The target was a CdiI immunity protein domain-containing protein from an unclassified Streptomyces.

Target sequence: MNPHVRNFFRVYLDLERGYENTGYLRPTLLSCKDSYVDLIRTGFEQIMSDTDFGPAEYEGLTDIEFPDKETLDAYLQDMYDYLFGDAPEQPMPPGQPESPDHLLHRRTPA

Starting minibinder sequence: LITYKLRGMSKEEVLQIVEEQGPVPVGYLVHRQMFPGRPPKNVTATYDEKEKVVRMNLDGVEVEVDLSNN

All structures and binding outcomes described here came from prediction, and none was measured.

## Candidate 1

The model suggested that Q21G/G22N left affinity lower than that of the template, the best design so far and initially the starting sequence. Binder Q21, in helix 1, had hydrogen-bonded to target Y12 and Y36, rested against C32 and Y36, and made a backbone hydrogen bond with K33. The binder's loop residue G22 had only grazed K33. The variant could not be placed reliably, plausibly because glycine removed the Q21 side chain, although G22N may have contributed.

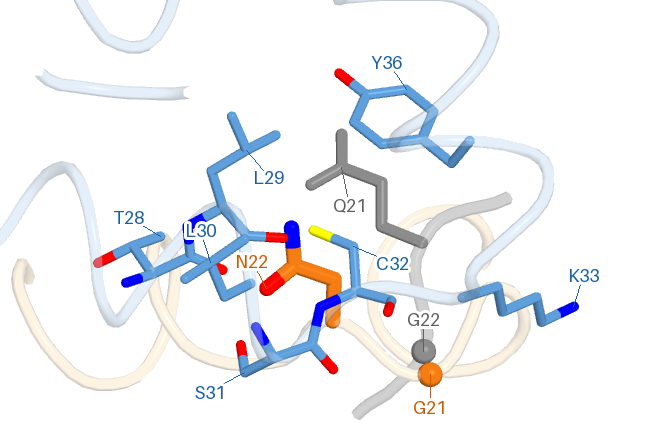
Q21G/G22N overlaid on the template's pose near target C32, K33 and Y36, with old side chains gray, new ones orange and target residues blue. Dashes in these pictures mark polar contacts in a single prediction; the text counts only contacts that most of the models share.

## Candidate 2

When introduced into the template, G22D/R32Y impaired predicted binding. Binder R32, in helix 2, had formed a salt bridge with target E20 and lain against Y24 and the like-charged R17. Tyrosine could not supply that salt bridge, and aspartate would have restricted the backbone at binder position 22. Either change might explain why no dependable complex emerged.

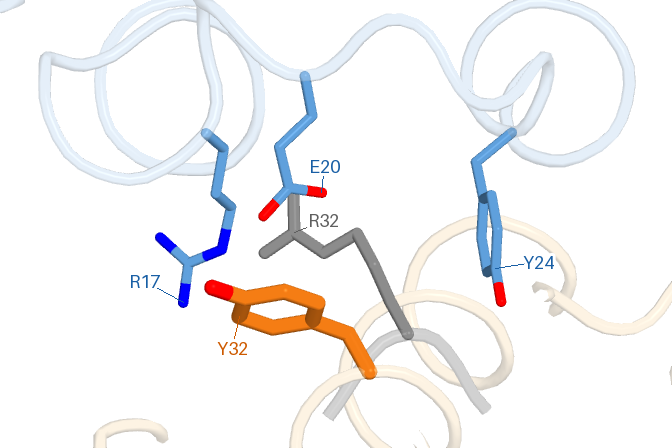
R32Y overlaid on the template's pose, with target R17, E20 and Y24.

## Candidate 3

Q21N/Y28F left the binder's modelled hold on the target looser, with no settled orientation. Binder Y28, in helix 2, had covered target P27, T28 and S31, and phenylalanine preserved its ring while removing the hydroxyl. Asparagine kept the amide of binder Q21 but was a methylene shorter, perhaps too short to reach both target tyrosines.

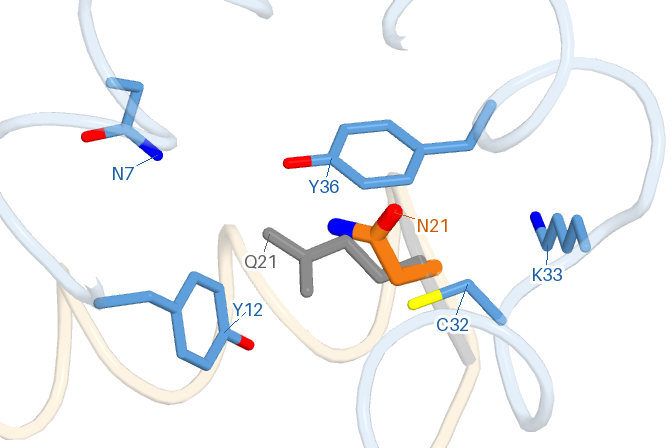
Q21N overlaid on the template's pose, with target Y12, C32, K33 and Y36.

## Candidate 4

The V18K/V24L substitutions compromised computed affinity. Binder V18, in helix 1, had brushed target K33, while binder V24, in helix 2, had sat against S31. The variant's position was uncertain, so any cause was conjectural: lysine may have been repelled by K33, or leucine may have been too large beside S31.

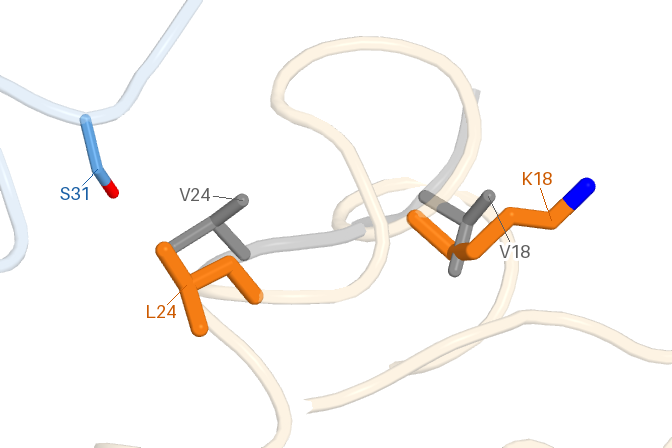
V18K/V24L in close-up, with target S31.

## Candidate 5

According to the structural model, M9W/Y28S decreased binding. The binder's loop residue M9 had made no lasting contact with the target, whereas serine removed the ring that had spanned target P27, T28 and S31. Losing this broad surface seemed the likelier reason that no reliable arrangement was found, though tryptophan could have disturbed the binder's fold.

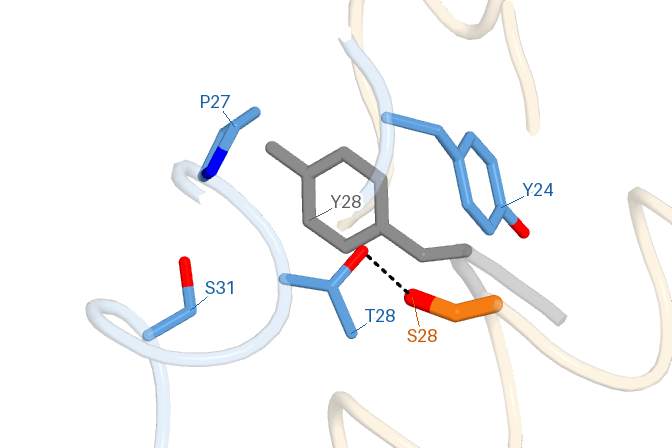
Y28S with target Y24, P27, T28 and S31.

## Candidate 6

The model suggested that E19K/P25H lowered affinity, and it gave no trustworthy complex. Binder E19, in helix 1, had used its backbone to hydrogen-bond to target K33, and binder P25, in helix 2, had nestled against S31 and C32. Lysine could in principle keep that bond but brought positive charge near K33, while histidine may have fitted poorly where the compact proline had been.

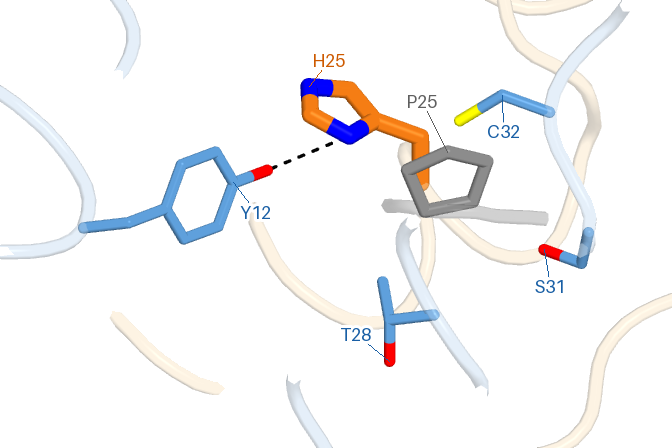
P25H with target Y12, T28, S31 and C32.

## Candidate 7

Once introduced, Y28F/V63A improved predicted binding, and this candidate became the template. Binder F28 stayed against target P27 and T28 but no longer reached S31. Binder position 63, in strand 4, made no persistent target contact as either valine or alanine. The contacts did not explain the gain, but the tolerance of phenylalanine here pointed to Q21N as the problem in candidate 3.

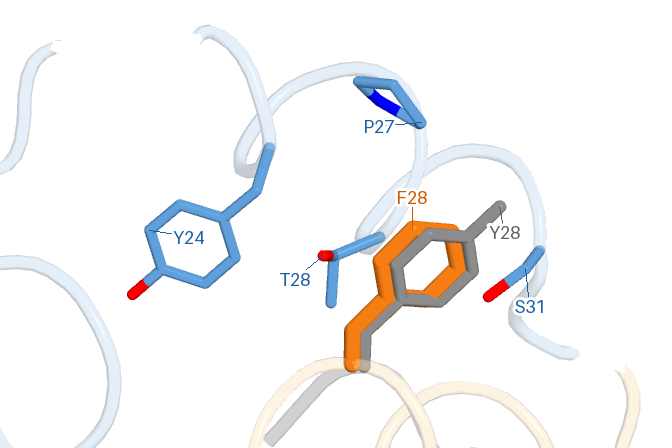
Y28F with target Y24, P27, T28 and S31.

## Candidate 8

P25L/P40K left the computed hold on the target much looser than the template's. Binder P25 had contacted target C32, and P40, in a binder loop, had leaned on target Y24. Proline offers a small nonpolar surface and constrains the backbone, so exchanging both for larger, flexible residues may explain why the binder could no longer be located with confidence.

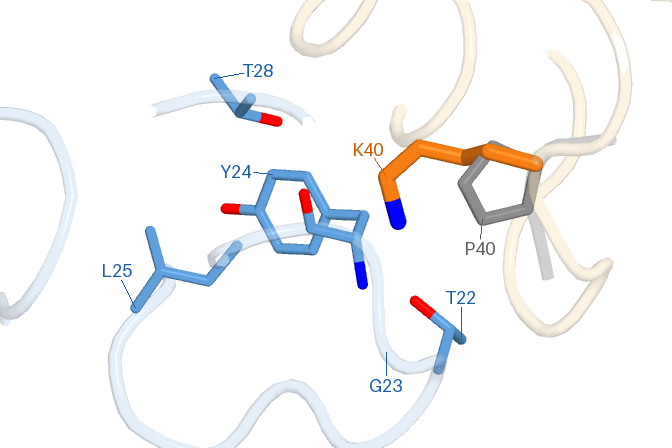
P40K overlaid on the template's pose, with target T22, Y24 and T28.

## Candidate 9

The F28Y/R38E substitutions boosted predicted affinity and were carried into the template. The restored binder tyrosine met target P27 and T28 just as phenylalanine had, suggesting that the ring mattered more than the hydroxyl. Binder position 38, in a loop, only skimmed target T22 both before and after the charge reversal. Neither set of contacts accounted for the improvement.

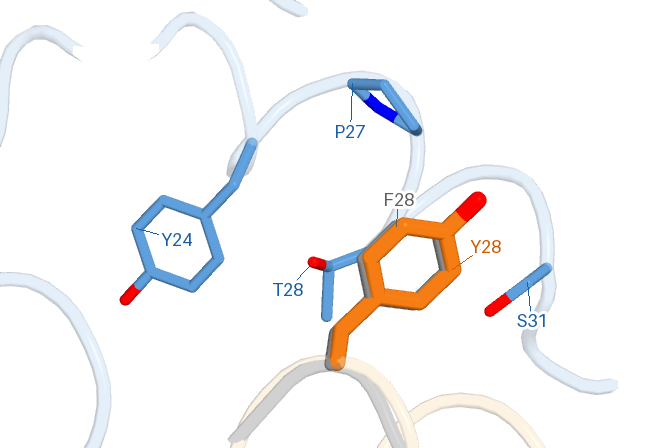
F28Y with target Y24, P27, T28 and S31.

## Candidate 10

According to the structural model, G22W/P40V greatly decreased binding, leaving no credible placement. Tryptophan put a bulky side chain where binder G22 had passed close to target K33. Valine retained the nonpolar character of binder P40, which had faced target Y24, but lacked its backbone constraint. Either loop may therefore have lost its preferred shape.

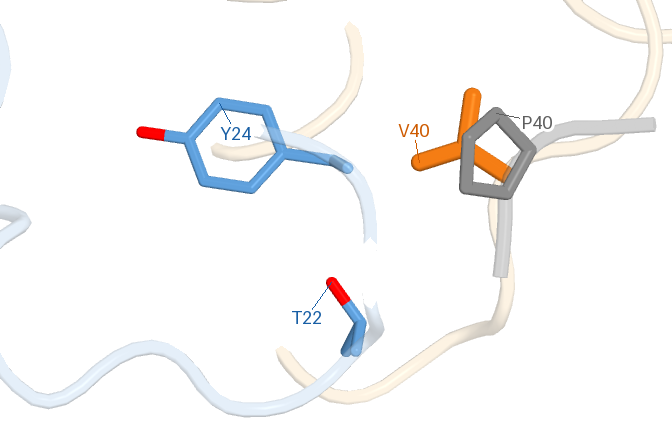
P40V with target T22 and Y24.

## Candidate 11

The model suggested that E20L/Q21Y left affinity far lower than before. Binder E20, in helix 1, had made only glancing contact with target H4, K33 and Y36, whereas binder Q21 both touched and hydrogen-bonded to Y12 and Y36. The variant did not dock convincingly, perhaps because a rigid aromatic ring could not reproduce the geometry of glutamine's amide.

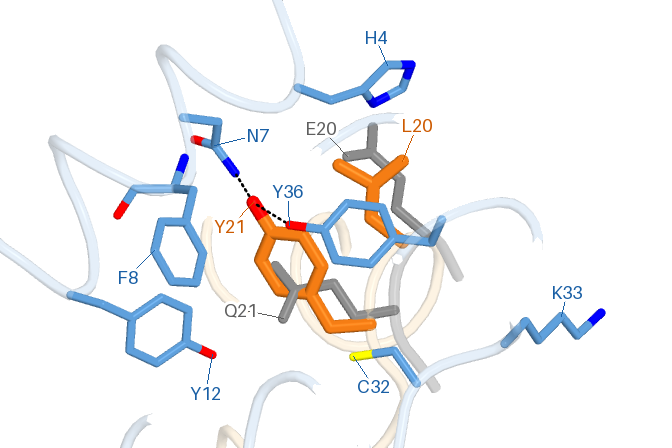
E20L/Q21Y with target H4, Y12, C32, K33 and Y36.

## Candidate 12

When introduced into the template, E19K/P40L severely impaired predicted binding, and the complex was left unresolved. Lysine again replaced the acidic binder residue near target K33, and leucine replaced the proline against target Y24. Charged, branched and longer nonpolar replacements of P40 had now all accompanied large losses. This suggested a preference for proline, although none was tested alone.

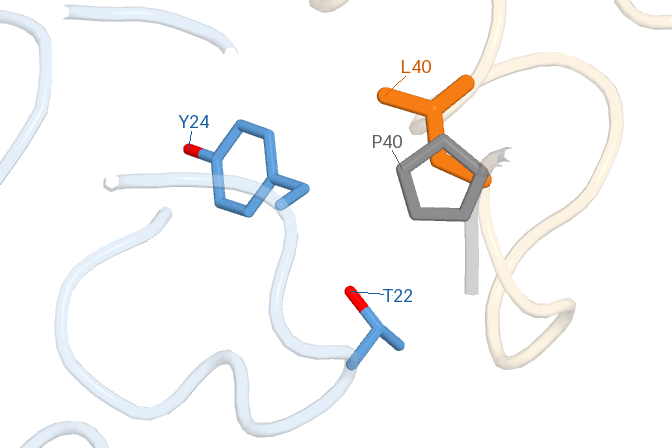
P40L overlaid on the template's pose, with target T22 and Y24.

## Candidate 13

E19K/L29W left the modelled hold on the target far looser, although the binder could still be placed. Binder K19 kept the backbone hydrogen bond to target K33. In helix 2, binder L29 had touched only target Y12, whereas W29 reached V11, Y12 and R17 and hydrogen-bonded to Y12. Binder P25 also gained contact with target S31, but binder R32 lost a hydrogen bond to the backbone of target E16.

More contact thus did not mean a better design. The indole may have displaced neighbouring interactions, or the charge of K19, present in two earlier setbacks, may have been unfavourable.

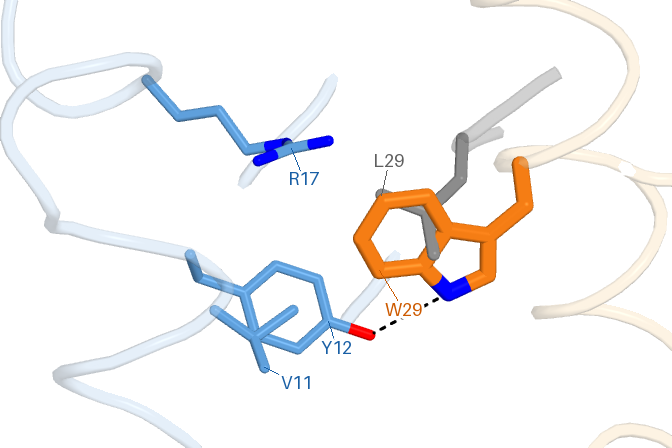
L29W with target V11, Y12 and R17.

## Candidate 14

The Q21I/L29I substitutions sharply compromised computed affinity and yielded no reliable structure for the complex. Both binder positions had contacted target Y12. Isoleucine at 21 could not form the side-chain hydrogen bonds to Y12 and Y36, while at 29 it moved the branch closer to the backbone, which suits a helix less well. The lost hydrogen bonds seemed the more probable cause.

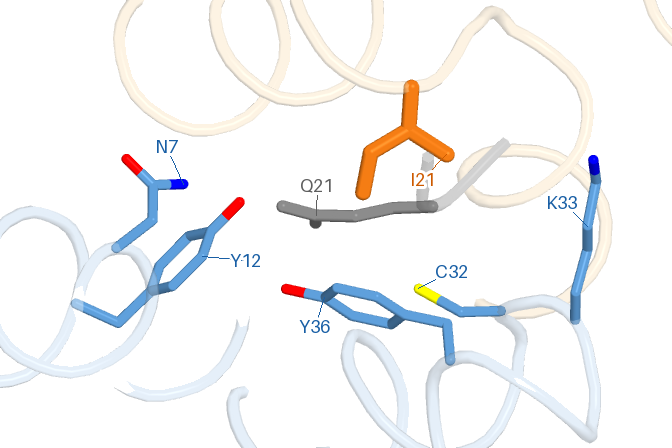
Q21I with target Y12, C32, K33 and Y36.

## Candidate 15

According to the structural model, E20P/V24S decreased binding substantially, and the binding mode became uncertain. Proline lacks a backbone amide hydrogen and may have distorted helix 1 between binder E19 and Q21, both of which bonded to target K33. Serine also reduced the nonpolar surface that binder V24 had presented to target S31.

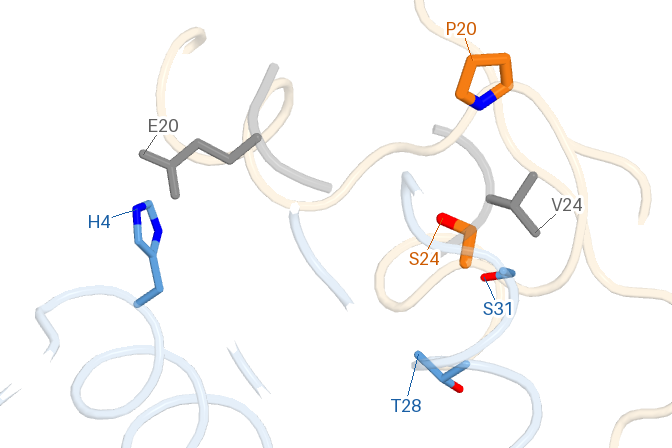
E20P/V24S overlaid on the template's pose, with target H4, T28 and S31.

## Candidate 16

The model suggested that E20D/Q21D left affinity much lower, without a well-defined complex. Aspartate kept the charge at the lightly engaged binder position 20. At 21 it was shorter than glutamine, charged and unable to donate a side-chain hydrogen bond. Like the other replacements there, it probably failed to match what the amide offered target Y12 and Y36.

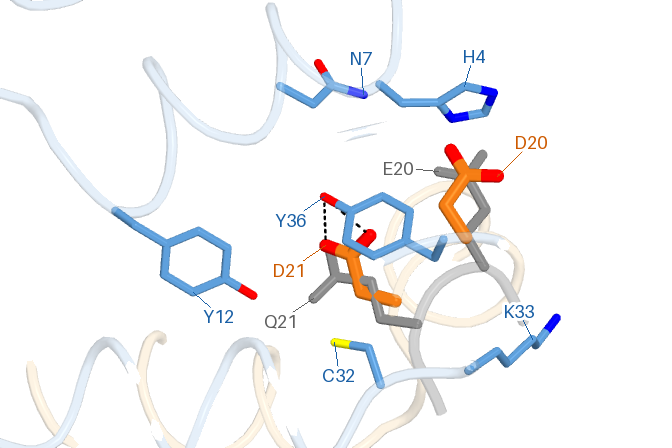
E20D/Q21D with target H4, Y12, C32, K33 and Y36.

## Candidate 17

When introduced, Q33E/E38Q improved predicted binding, and both substitutions entered the template. Binder Q33, in helix 2, had no regular partner on the target, whereas E33 made slight contact with target R17. Binder position 38 remained in marginal contact with target T22. An acidic group near R17 may have helped electrostatically, but no salt bridge was seen and the two effects could not be separated.

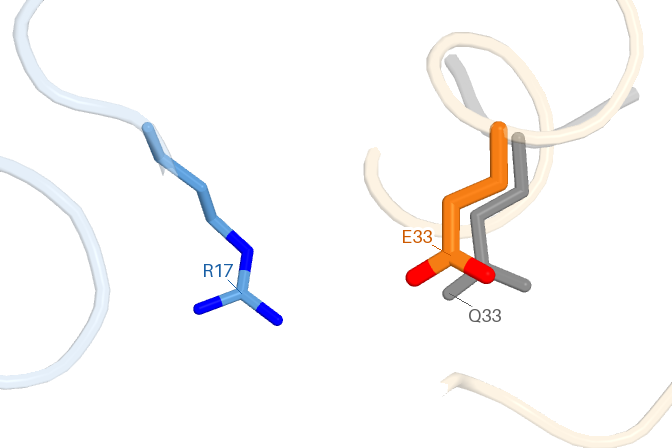
Q33E with target R17.

## Candidate 18

E20T/Q38R left the binder's predicted hold tighter, and this candidate replaced the template. Where binder E20 had merely brushed target H4, K33 and Y36, the compact threonine settled against H4. Binder R38, the starting residue restored, still only grazed target T22. The firmer contact with H4 was a plausible source of the gain, though a contribution from arginine was not excluded.

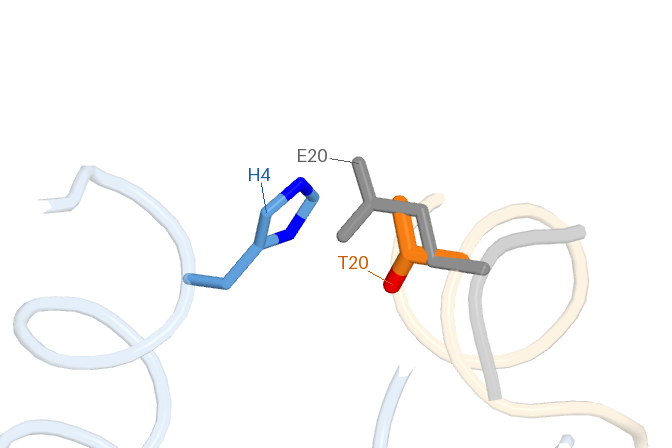
E20T with target H4.

## Candidate 19

The Q21N/P25A substitutions heavily compromised modelled affinity, so the template was retained. Asparagine again shortened the binder side chain that had bonded to target Y12 and Y36, and alanine removed the proline ring beside target C32. As in candidate 3, no dependable complex formed, consistent with a need for glutamine's full reach.

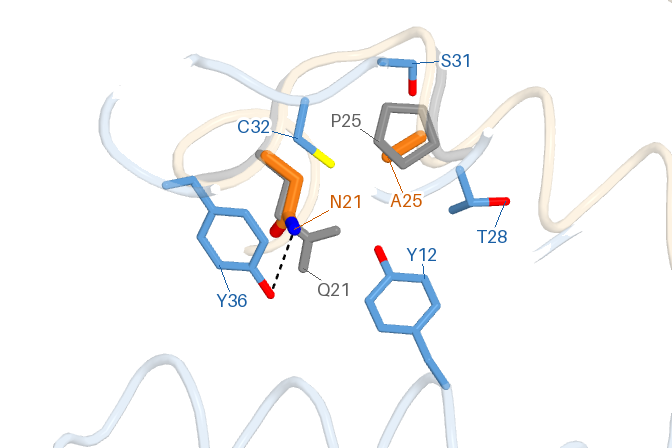
Q21N/P25A with target Y12, T28, S31, C32 and Y36.

## The resulting design

Candidate 18 was the best overall, with a confidently modelled interface and far better predicted binding than the starting design. Because positions 28 and 38 had reverted, its net substitutions were E20T/Q33E/V63A.

Final sequence: LITYKLRGMSKEEVLQIVETQGPVPVGYLVHREMFPGRPPKNVTATYDEKEKVVRMNLDGVEAEVDLSNN

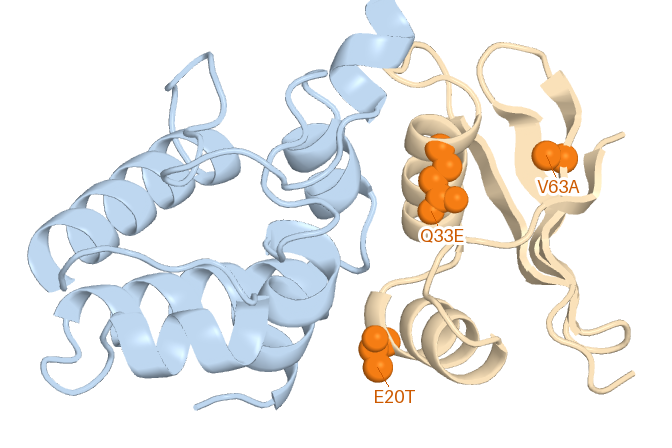
The whole final complex, with the target pale blue, the binder pale orange and side chains differing from the start as orange spheres.

The predictions favoured glutamine at binder position 21, hydrogen-bonded to target Y12 and Y36 and held to K33 through its backbone, as was neighbouring E19. Helix 2 supplied compact side chains at V24 and P25 against target S31 and C32, an aromatic ring at 28 over P27 and T28, and leucine at 29 against Y12. In the final model, binder R32 formed salt bridges with target E16 and E20, and binder R7 also paired with E16. Binder P40 rested against target Y24.

Improvements came with changes at the margins, including threonine at binder position 20 beside target H4 and glutamate at 33 near target R17, while 38 accepted arginine, glutamate or glutamine. The predictions disfavoured candidates that replaced binder Q21, G22, V24, P25, L29, R32 or P40, removed the ring at 28, or placed lysine at 18 or 19 or proline at 20. Since substitutions always came in pairs, each of these individual preferences remained an inference.